The site presented by this Hsp20/alpha crystallin family protein, from a Betaproteobacteria bacterium, poses a mixed chemical problem. A long helix intersperses hydrophobic side chains with charged ones, while a neighboring loop and strand offer polar backbone groups. The 65-residue minibinder studied here faces both surfaces. All structures and binding effects described are computed rather than measured, and however plausible, they remain predictions.

Target sequence: MGLNFHCCSPTSAHMNPRYSRSWMWSEAMRMLDEADRISQQFFRVQEQAHCAGVWEPPVDVYETEDSWNVLIALPGVPPERISYRLDGDCLDVVGERAIPRECADGAIRRKEVPHGRFVRRLRFRLPPAEVAQASLKDGCLLLTLRKPIT

Starting binder sequence: PESEIDRLRRRLEELFESLKELLKEIQATEEEMEEMMRRVKKMPNYFVNQKLFADLQEIYKELFQ

Here is the predicted structure of the unmutated complex.
Amino acid sequence: MGLNFHCCSPTSAHMNPRYSRSWMWSEAMRMLDEADRISQQFFRVQEQAHCAGVWEPPVDVYETEDSWNVLIALPGVPPERISYRLDGDCLDVVGERAIPRECADGAIRRKEVPHGRFVRRLRFRLPPAEVAQASLKDGCLLLTLRKPIT
Amino acid sequence: PESEIDRLRRRLEELFESLKELLKEIQATEEEMEEMMRRVKKMPNYFVNQKLFADLQEIYKELFQ
Repeated sequence: MGLNFHCCSPTSAHMNPRYSRSWMWSEAMRMLDEADRISQQFFRVQEQAHCAGVWEPPVDVYETEDSWNVLIALPGVPPERISYRLDGDCLDVVGERAIPRECADGAIRRKEVPHGRFVRRLRFRLPPAEVAQASLKDGCLLLTLRKPIT
Repeated sequence: PESEIDRLRRRLEELFESLKELLKEIQATEEEMEEMMRRVKKMPNYFVNQKLFADLQEIYKELFQ
């Protein structure tokens, strides 16, 4: 009997002595693949912004011997609306900043903080090997990119 | 009305809970957990990457510390 570990199944994920470990590992990897597919859908939905209404967040880049630290100003952007990807020697950062719900009913008197879809593409002199760390704090995304191993 | 991003977030949160339960039952090896964490670091959405990586680190500590 093939069990499906979707959230709607009445059967819990508790180990049954009859399930092989390799089968359970295969199911875990299927779930991880599904998470990756969902993550790609976030990126694609966010990447399809057109030039109209697209803004570029400000960026600082700091370099050490082993890494680049990329600081990106994303005021008021919630975590689920931020995506980033390494593509060869480029870092793509995409997402969307919505008008706060508390402000949506008000009349606009001044509007200088960018909203809507954002895109930033940065090119590095060497292809980064990985995003070693990411943090979102105080309206800034900090990405630490590891340089390739010599 | 629910946005596409909100729908994807909800689907993902349900998937994370199921995955966490399964990983606790497997008693994965250190090498297996490290491979999973490497795959998660390549995921392009910040919420997915950070949330799932943090969850995997917690399980790793439970299993090996």

## Trial 1: E4G+R11Y+E14P

In the binder's first helix, E4 touches target V45, R11 pairs with target E34 and rests against I38, and E14 has no regular partner. The variant looks like a worse binder than the starting design in the prediction. No reliable bound arrangement emerges. Glycine and proline probably destabilize the helix, and tyrosine cannot replace arginine's charge.

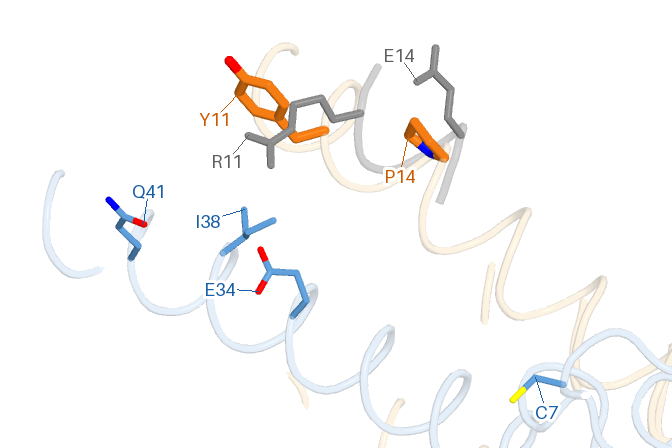
R11Y and E14P with target C7, E34, I38 and Q41, showing old side chains in gray, new ones in orange and target residues in blue. In every panel, a dashed line is a polar contact in that particular model; the text goes by what most predictions agree on, which may be fewer bonds.

## Trial 2: E4K+E32D+M36L

Binder E4 touches target V45. In the second helix, E32 forms a salt bridge with target R21 and touches W25, while M36 covers target W25 and L32. With these swaps, the binder is predicted to bind less avidly. D32 loses the bridge and L36 adds target M29, but the contacts do not establish which change is costly.

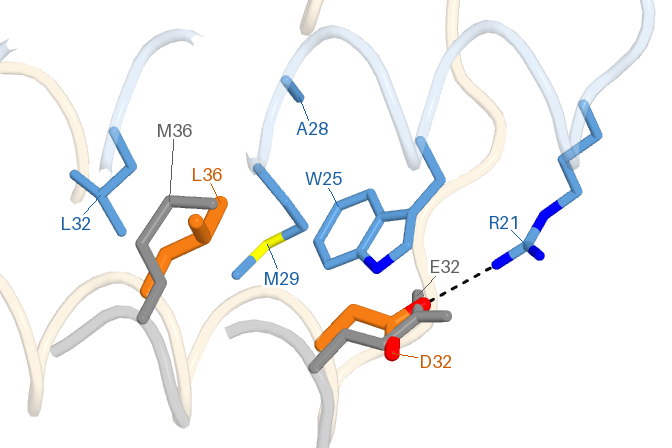
M36L and E32D with target R21, W25, M29 and L32.

## Trial 3: S18K+Y46N

Binder S18 touches target M31. Y46, in the loop after the second helix, lies among target P79, I82, Y84 and A134 and hydrogen-bonds to the backbone of I82 and L136. When the swaps are introduced, predicted binding holds steady. N46 touches only target F42, but binder N45 gains backbone hydrogen bonds with target S83 and Y84, which may offset the loss.

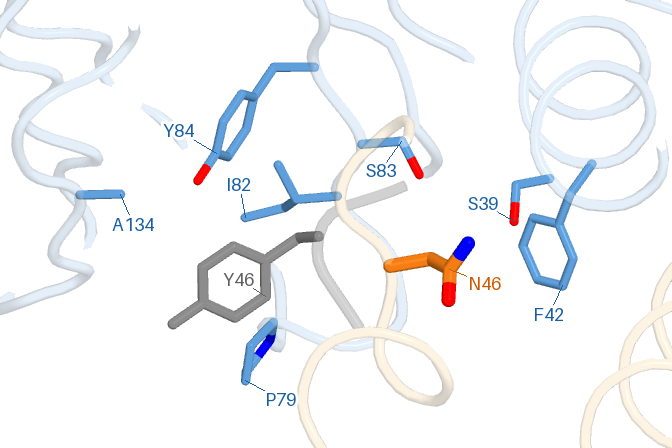
Y46N with target F42, P79, I82 and Y84.

## Trial 4: A28P+Y46N+F47I

Binder A28 grazes target R21 and W25, Y46 occupies the patch around target I82, and F47 covers target P79 and E80. The variant is predicted to outperform the starting design and becomes the best design so far.

N46 again meets target F42, I47 keeps only target E80, and binder F16 and L19 gain contacts on the target helix. Since Y46N brings no gain alongside S18K, the accompanying swaps seem to matter. P28 may stiffen the turn between the first two helices.

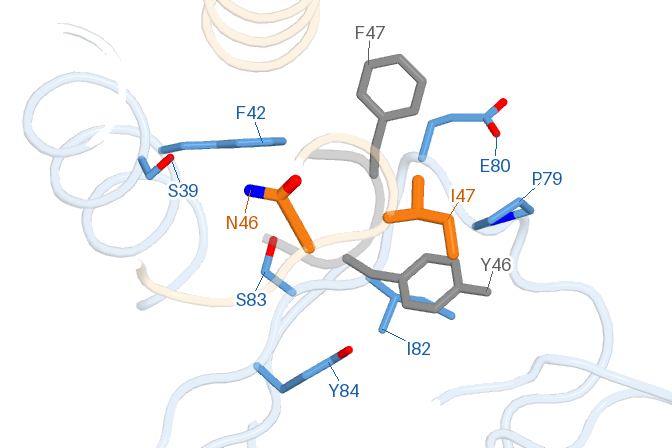
Y46N and F47I with target F42, P79, E80 and I82.

## Trial 5: L12N+N45A

Binder L12 sits against target A35 and I38, and N45 pairs backbone to backbone with target Y84. In the prediction, this variant looks like a far worse binder than the best design so far. Those contacts persist, and N12 even hydrogen-bonds to target S39. Burying an amide in a hydrophobic seam probably costs more than that bond repays, though N45A may contribute.

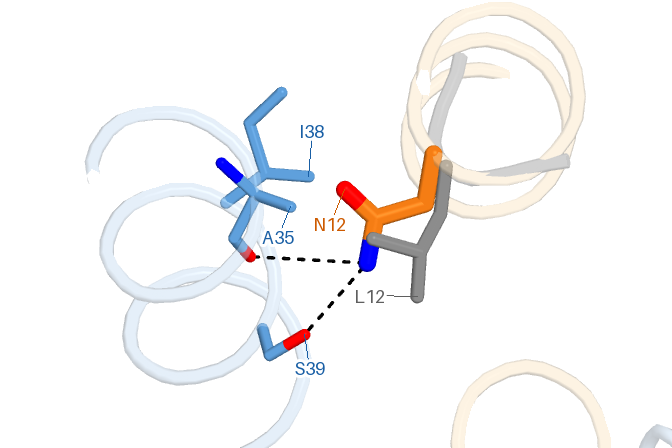
L12N with target A35, I38 and S39.

## Trial 6: I5A+M36A

Binder I5 touches target F42 and V45, and M36 touches target W25 and L32. With both shortened, the binder is expected to bind much as before. A5 keeps target F42, A36 only brushes target L32, and binder I26 regains target R21. Neither long side chain appears essential.

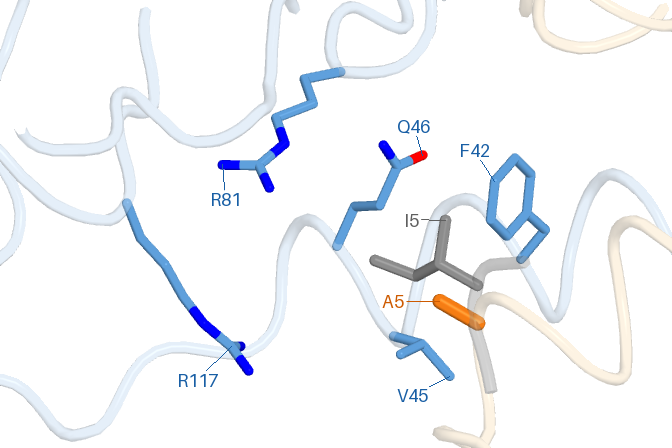
I5A with target F42, V45 and Q46.

## Trial 7: I5A+E32P+N46R

Binder I5 contacts target F42 and V45, E32 contacts target R21 and W25, and N46 contacts target F42. When these swaps enter the best design so far, modelled binding declines. R46 additionally reaches target I82 and S83, but binder N49 loses its hydrogen bond to target S39. P32 retains only target W25 and, lacking a backbone NH, may disturb the second helix.

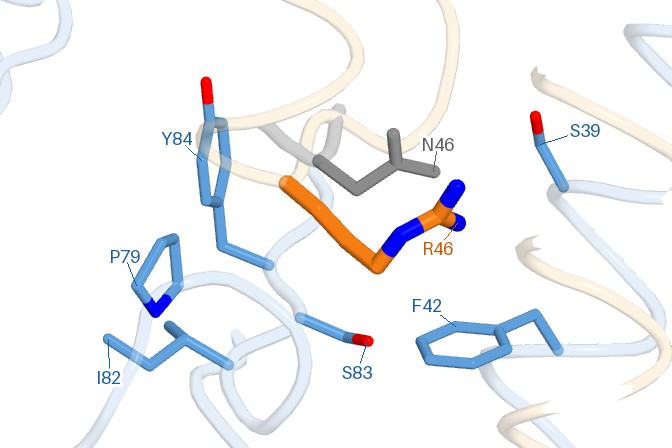
N46R with target S39, F42, I82 and S83.

## Trial 8: M36F+R39F+M43Q

All three binder residues touch target L32. M36 also meets target W25, R39 meets target M29 and pairs with D33, and M43 meets target A35 and D36. The variant is predicted to underperform the best design so far. The binder shifts, both new rings lie against target M29 and L32, and Q43 finds no lasting partner. Added aromatic bulk apparently fails to replace the salt bridge and the packing of M43.

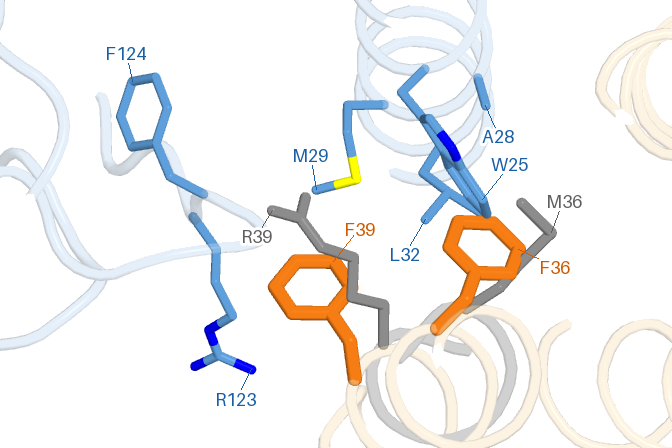
M36F and R39F with target W25, M29 and L32, the old binder overlaid on the new pose.

## Trial 9: E4D+E32F+N45L

Binder E4 touches target V45, E32 engages target R21 and W25, and N45 pairs with the backbone of target Y84. The computed variant looks like a much worse binder. D4 disengages, and F32 spreads over target W25, A28 and M29 as binder M36 loses W25. The backbone of L45 now bonds to target S83. Crowding by the ring and altered strand pairing are both possible causes.

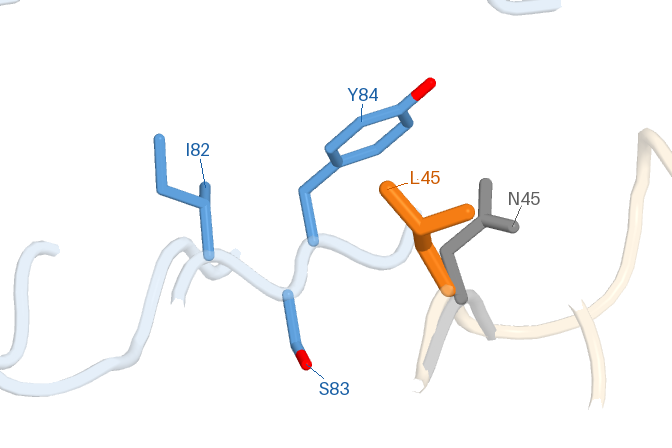
N45L with target I82, S83 and Y84, the old binder overlaid on the new pose.

## Trial 10: I5L+S18G

Binder I5 rests on target F42 and V45, while S18 skims target M31. With these swaps, the prediction is that the binder holds on about as before. L5 adds target Q46, G18 still skims target M31, and binder L22 loses M31. One swap is conservative and the other peripheral, which may explain the tolerance.

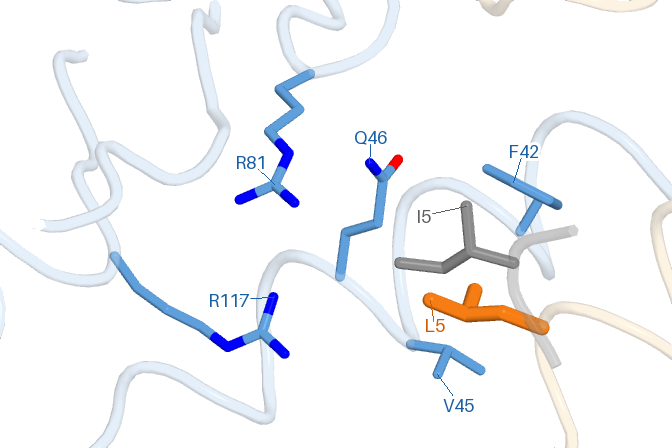
I5L with target F42, V45 and Q46.

## Trial 11: S18R+I47P+Q50R

Binder S18 lightly touches target M31. In the third helix, I47 meets target E80 and Q50 has no consistent contact. Once the swaps are introduced, predicted binding improves, and all three are carried forward.

R50 hydrogen-bonds to the backbone of target P79 and I82, R18 lies against target M31, and P47 keeps target E80. Arginine's long reach and multiple donors suit backbone carbonyls, and proline often fits the start of a helix. Either may help, but no swap is tested alone.

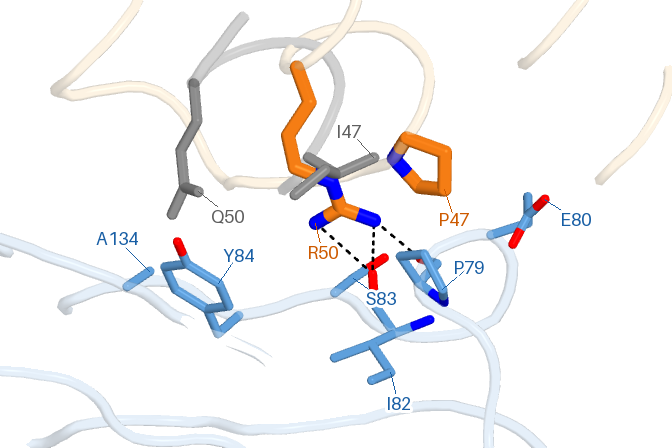
Q50R and I47P with target P79, E80 and I82.

## Trial 12: L12F+I26V+P47F

Binder L12 touches target A35 and I38, I26 contacts target R21, M24 and W25, and P47 touches target E80. The binder is predicted to fall short of the best design so far. Both phenylalanines keep the old partners, while V26 loses target W25 and binder K41 loses a salt bridge with target E130. A ring may fit the helical seam less well than leucine, though the contacts single out no cause.

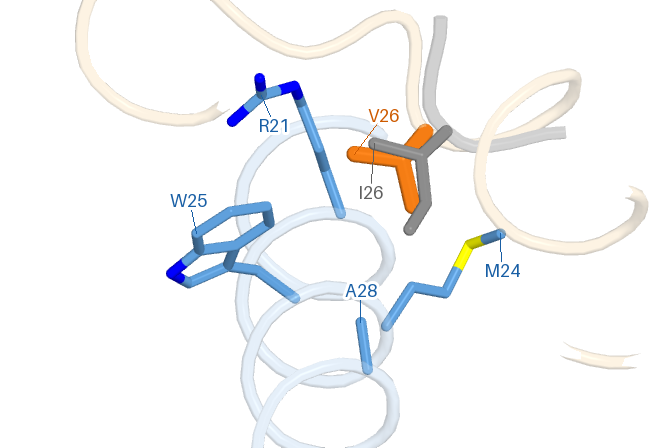
I26V with target R21, M24, W25 and A28.

## Trial 13: L8P+N45D

Binder L8 nestles among target I38, Q41 and F42, and N45 hydrogen-bonds with target Y84. The modelled variant looks like a worse binder than the best design so far. D45 preserves those bonds, but P8 loses target I38, and binder E4 and I5 leave target V45. Proline probably distorts this end of the first helix, and the new charge may add a cost.

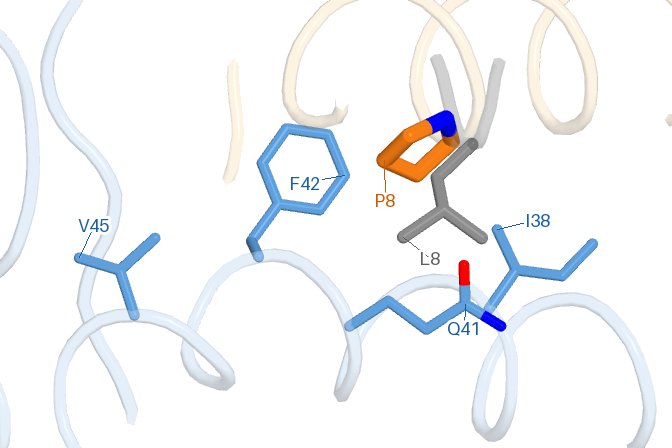
L8P with target I38, Q41, F42 and V45.

## Trial 14: E4Y+L15I

Binder E4 hydrogen-bonds to target Q41 and touches V45, while L15 covers target M31, E34 and A35. With this pair, the binder is expected to bind about as avidly as before, and neither swap is kept. Y4 retains the hydrogen bond, and I15 retains leucine's partners, suggesting room for either aliphatic shape.

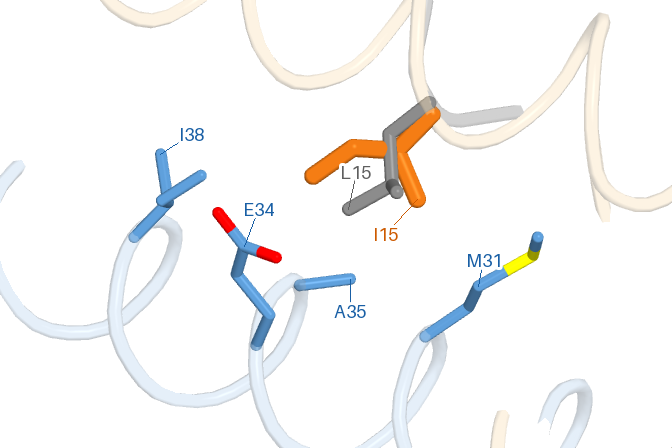
L15I with target M31, E34, A35 and I38.

## Trial 15: L22H+E32Y+R50W

Binder L22 sits among target M24, E27, A28 and M31, E32 engages target R21 and W25, and R50 bonds to the backbone of target P79 and I82. When all three are replaced, predicted binding declines sharply. The binder cannot be placed reliably, so its new contacts are unknown. Histidine may be too polar for its largely hydrophobic surroundings, and tryptophan is unlikely to reproduce arginine's bonds.

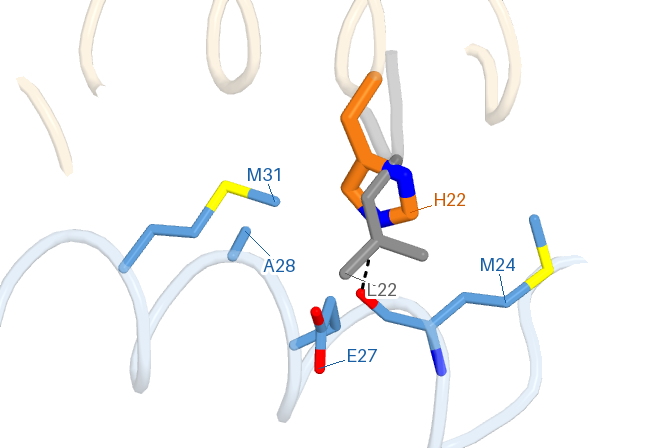
L22H with target M24, E27, A28 and M31.

## Trial 16: E32S+N45H

Binder E32 pairs with target R21 and touches W25, while N45 rests against and hydrogen-bonds with target Y84. The variant is predicted to outperform the best design so far, and both swaps are kept.

S32 retains target W25, and H45 maintains packing and backbone pairing with target Y84. The salt bridge appears dispensable, perhaps because binder Q27 now hydrogen-bonds to target R21. Histidine's polar ring may also suit the neighboring tyrosine, but the two effects cannot be separated.

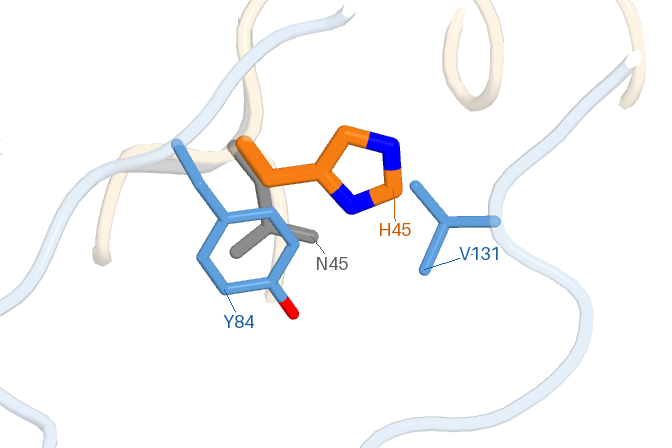
N45H with target Y84 and V131.

## Trial 17: F16Y+P44I

Binder F16 touches target A35, and P44 fits against target S39, Q40 and R85. In the prediction, the variant looks like a far worse binder than the best design so far. Both positions keep their partners and I44 adds target F43, yet binder Q27 and M43 lose target R21 and L32, respectively. These changes hardly explain so large a decline. Removing proline may loosen the loop, or the tyrosine hydroxyl may be poorly accommodated.

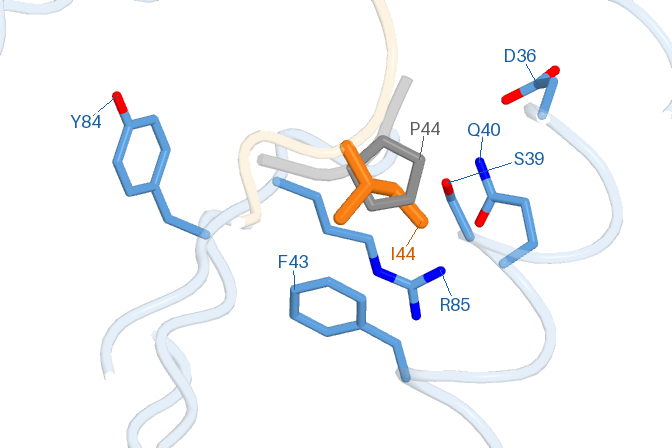
P44I with target S39, Q40, F43 and R85.

## What the target favors

The best design overall comes from trial 16. It carries S18R+A28P+E32S+N45H+Y46N+F47P+Q50R and is predicted to bind far better than the starting design, with a confidently modelled interface.

Final binder sequence: PESEIDRLRRRLEELFERLKELLKEIQPTEESMEEMMRRVKKMPHNPVNRKLFADLQEIYKELFQ

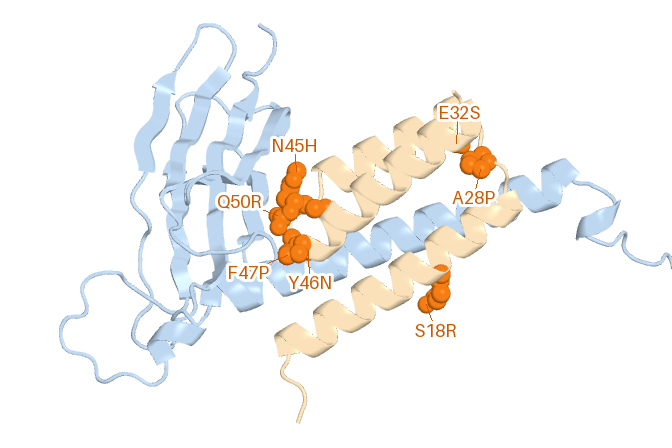
The final complex, with the target in pale blue, the binder in pale orange and side chains that differ from the start as orange spheres.

The predictions favor an unbroken first helix with aliphatic side chains at binder positions 8, 12, 15, 19 and 22, facing the target helix from M24 to F42. Binder M43 extends this hydrophobic surface, and R11, R39 and K41 supply positive partners for target E34, D33 and E130. Binder positions 5 and 18 appear more permissive.

At the target's strand and loop, the favored binder has proline at 44, histidine at 45 with its backbone paired to target Y84, and arginine at 50 bonding to the backbone of target P79 and I82. A small serine suffices at binder position 32, beside target W25.

Because the swaps come in groups, the cautions are inferences. The predictions accept proline in loops and at the start of the third helix, but disfavor it at binder positions 8, 14 and 32. They also argue against polar side chains at 12 and 22, and against aromatic bulk at 12, 32, 36, 39 and 50.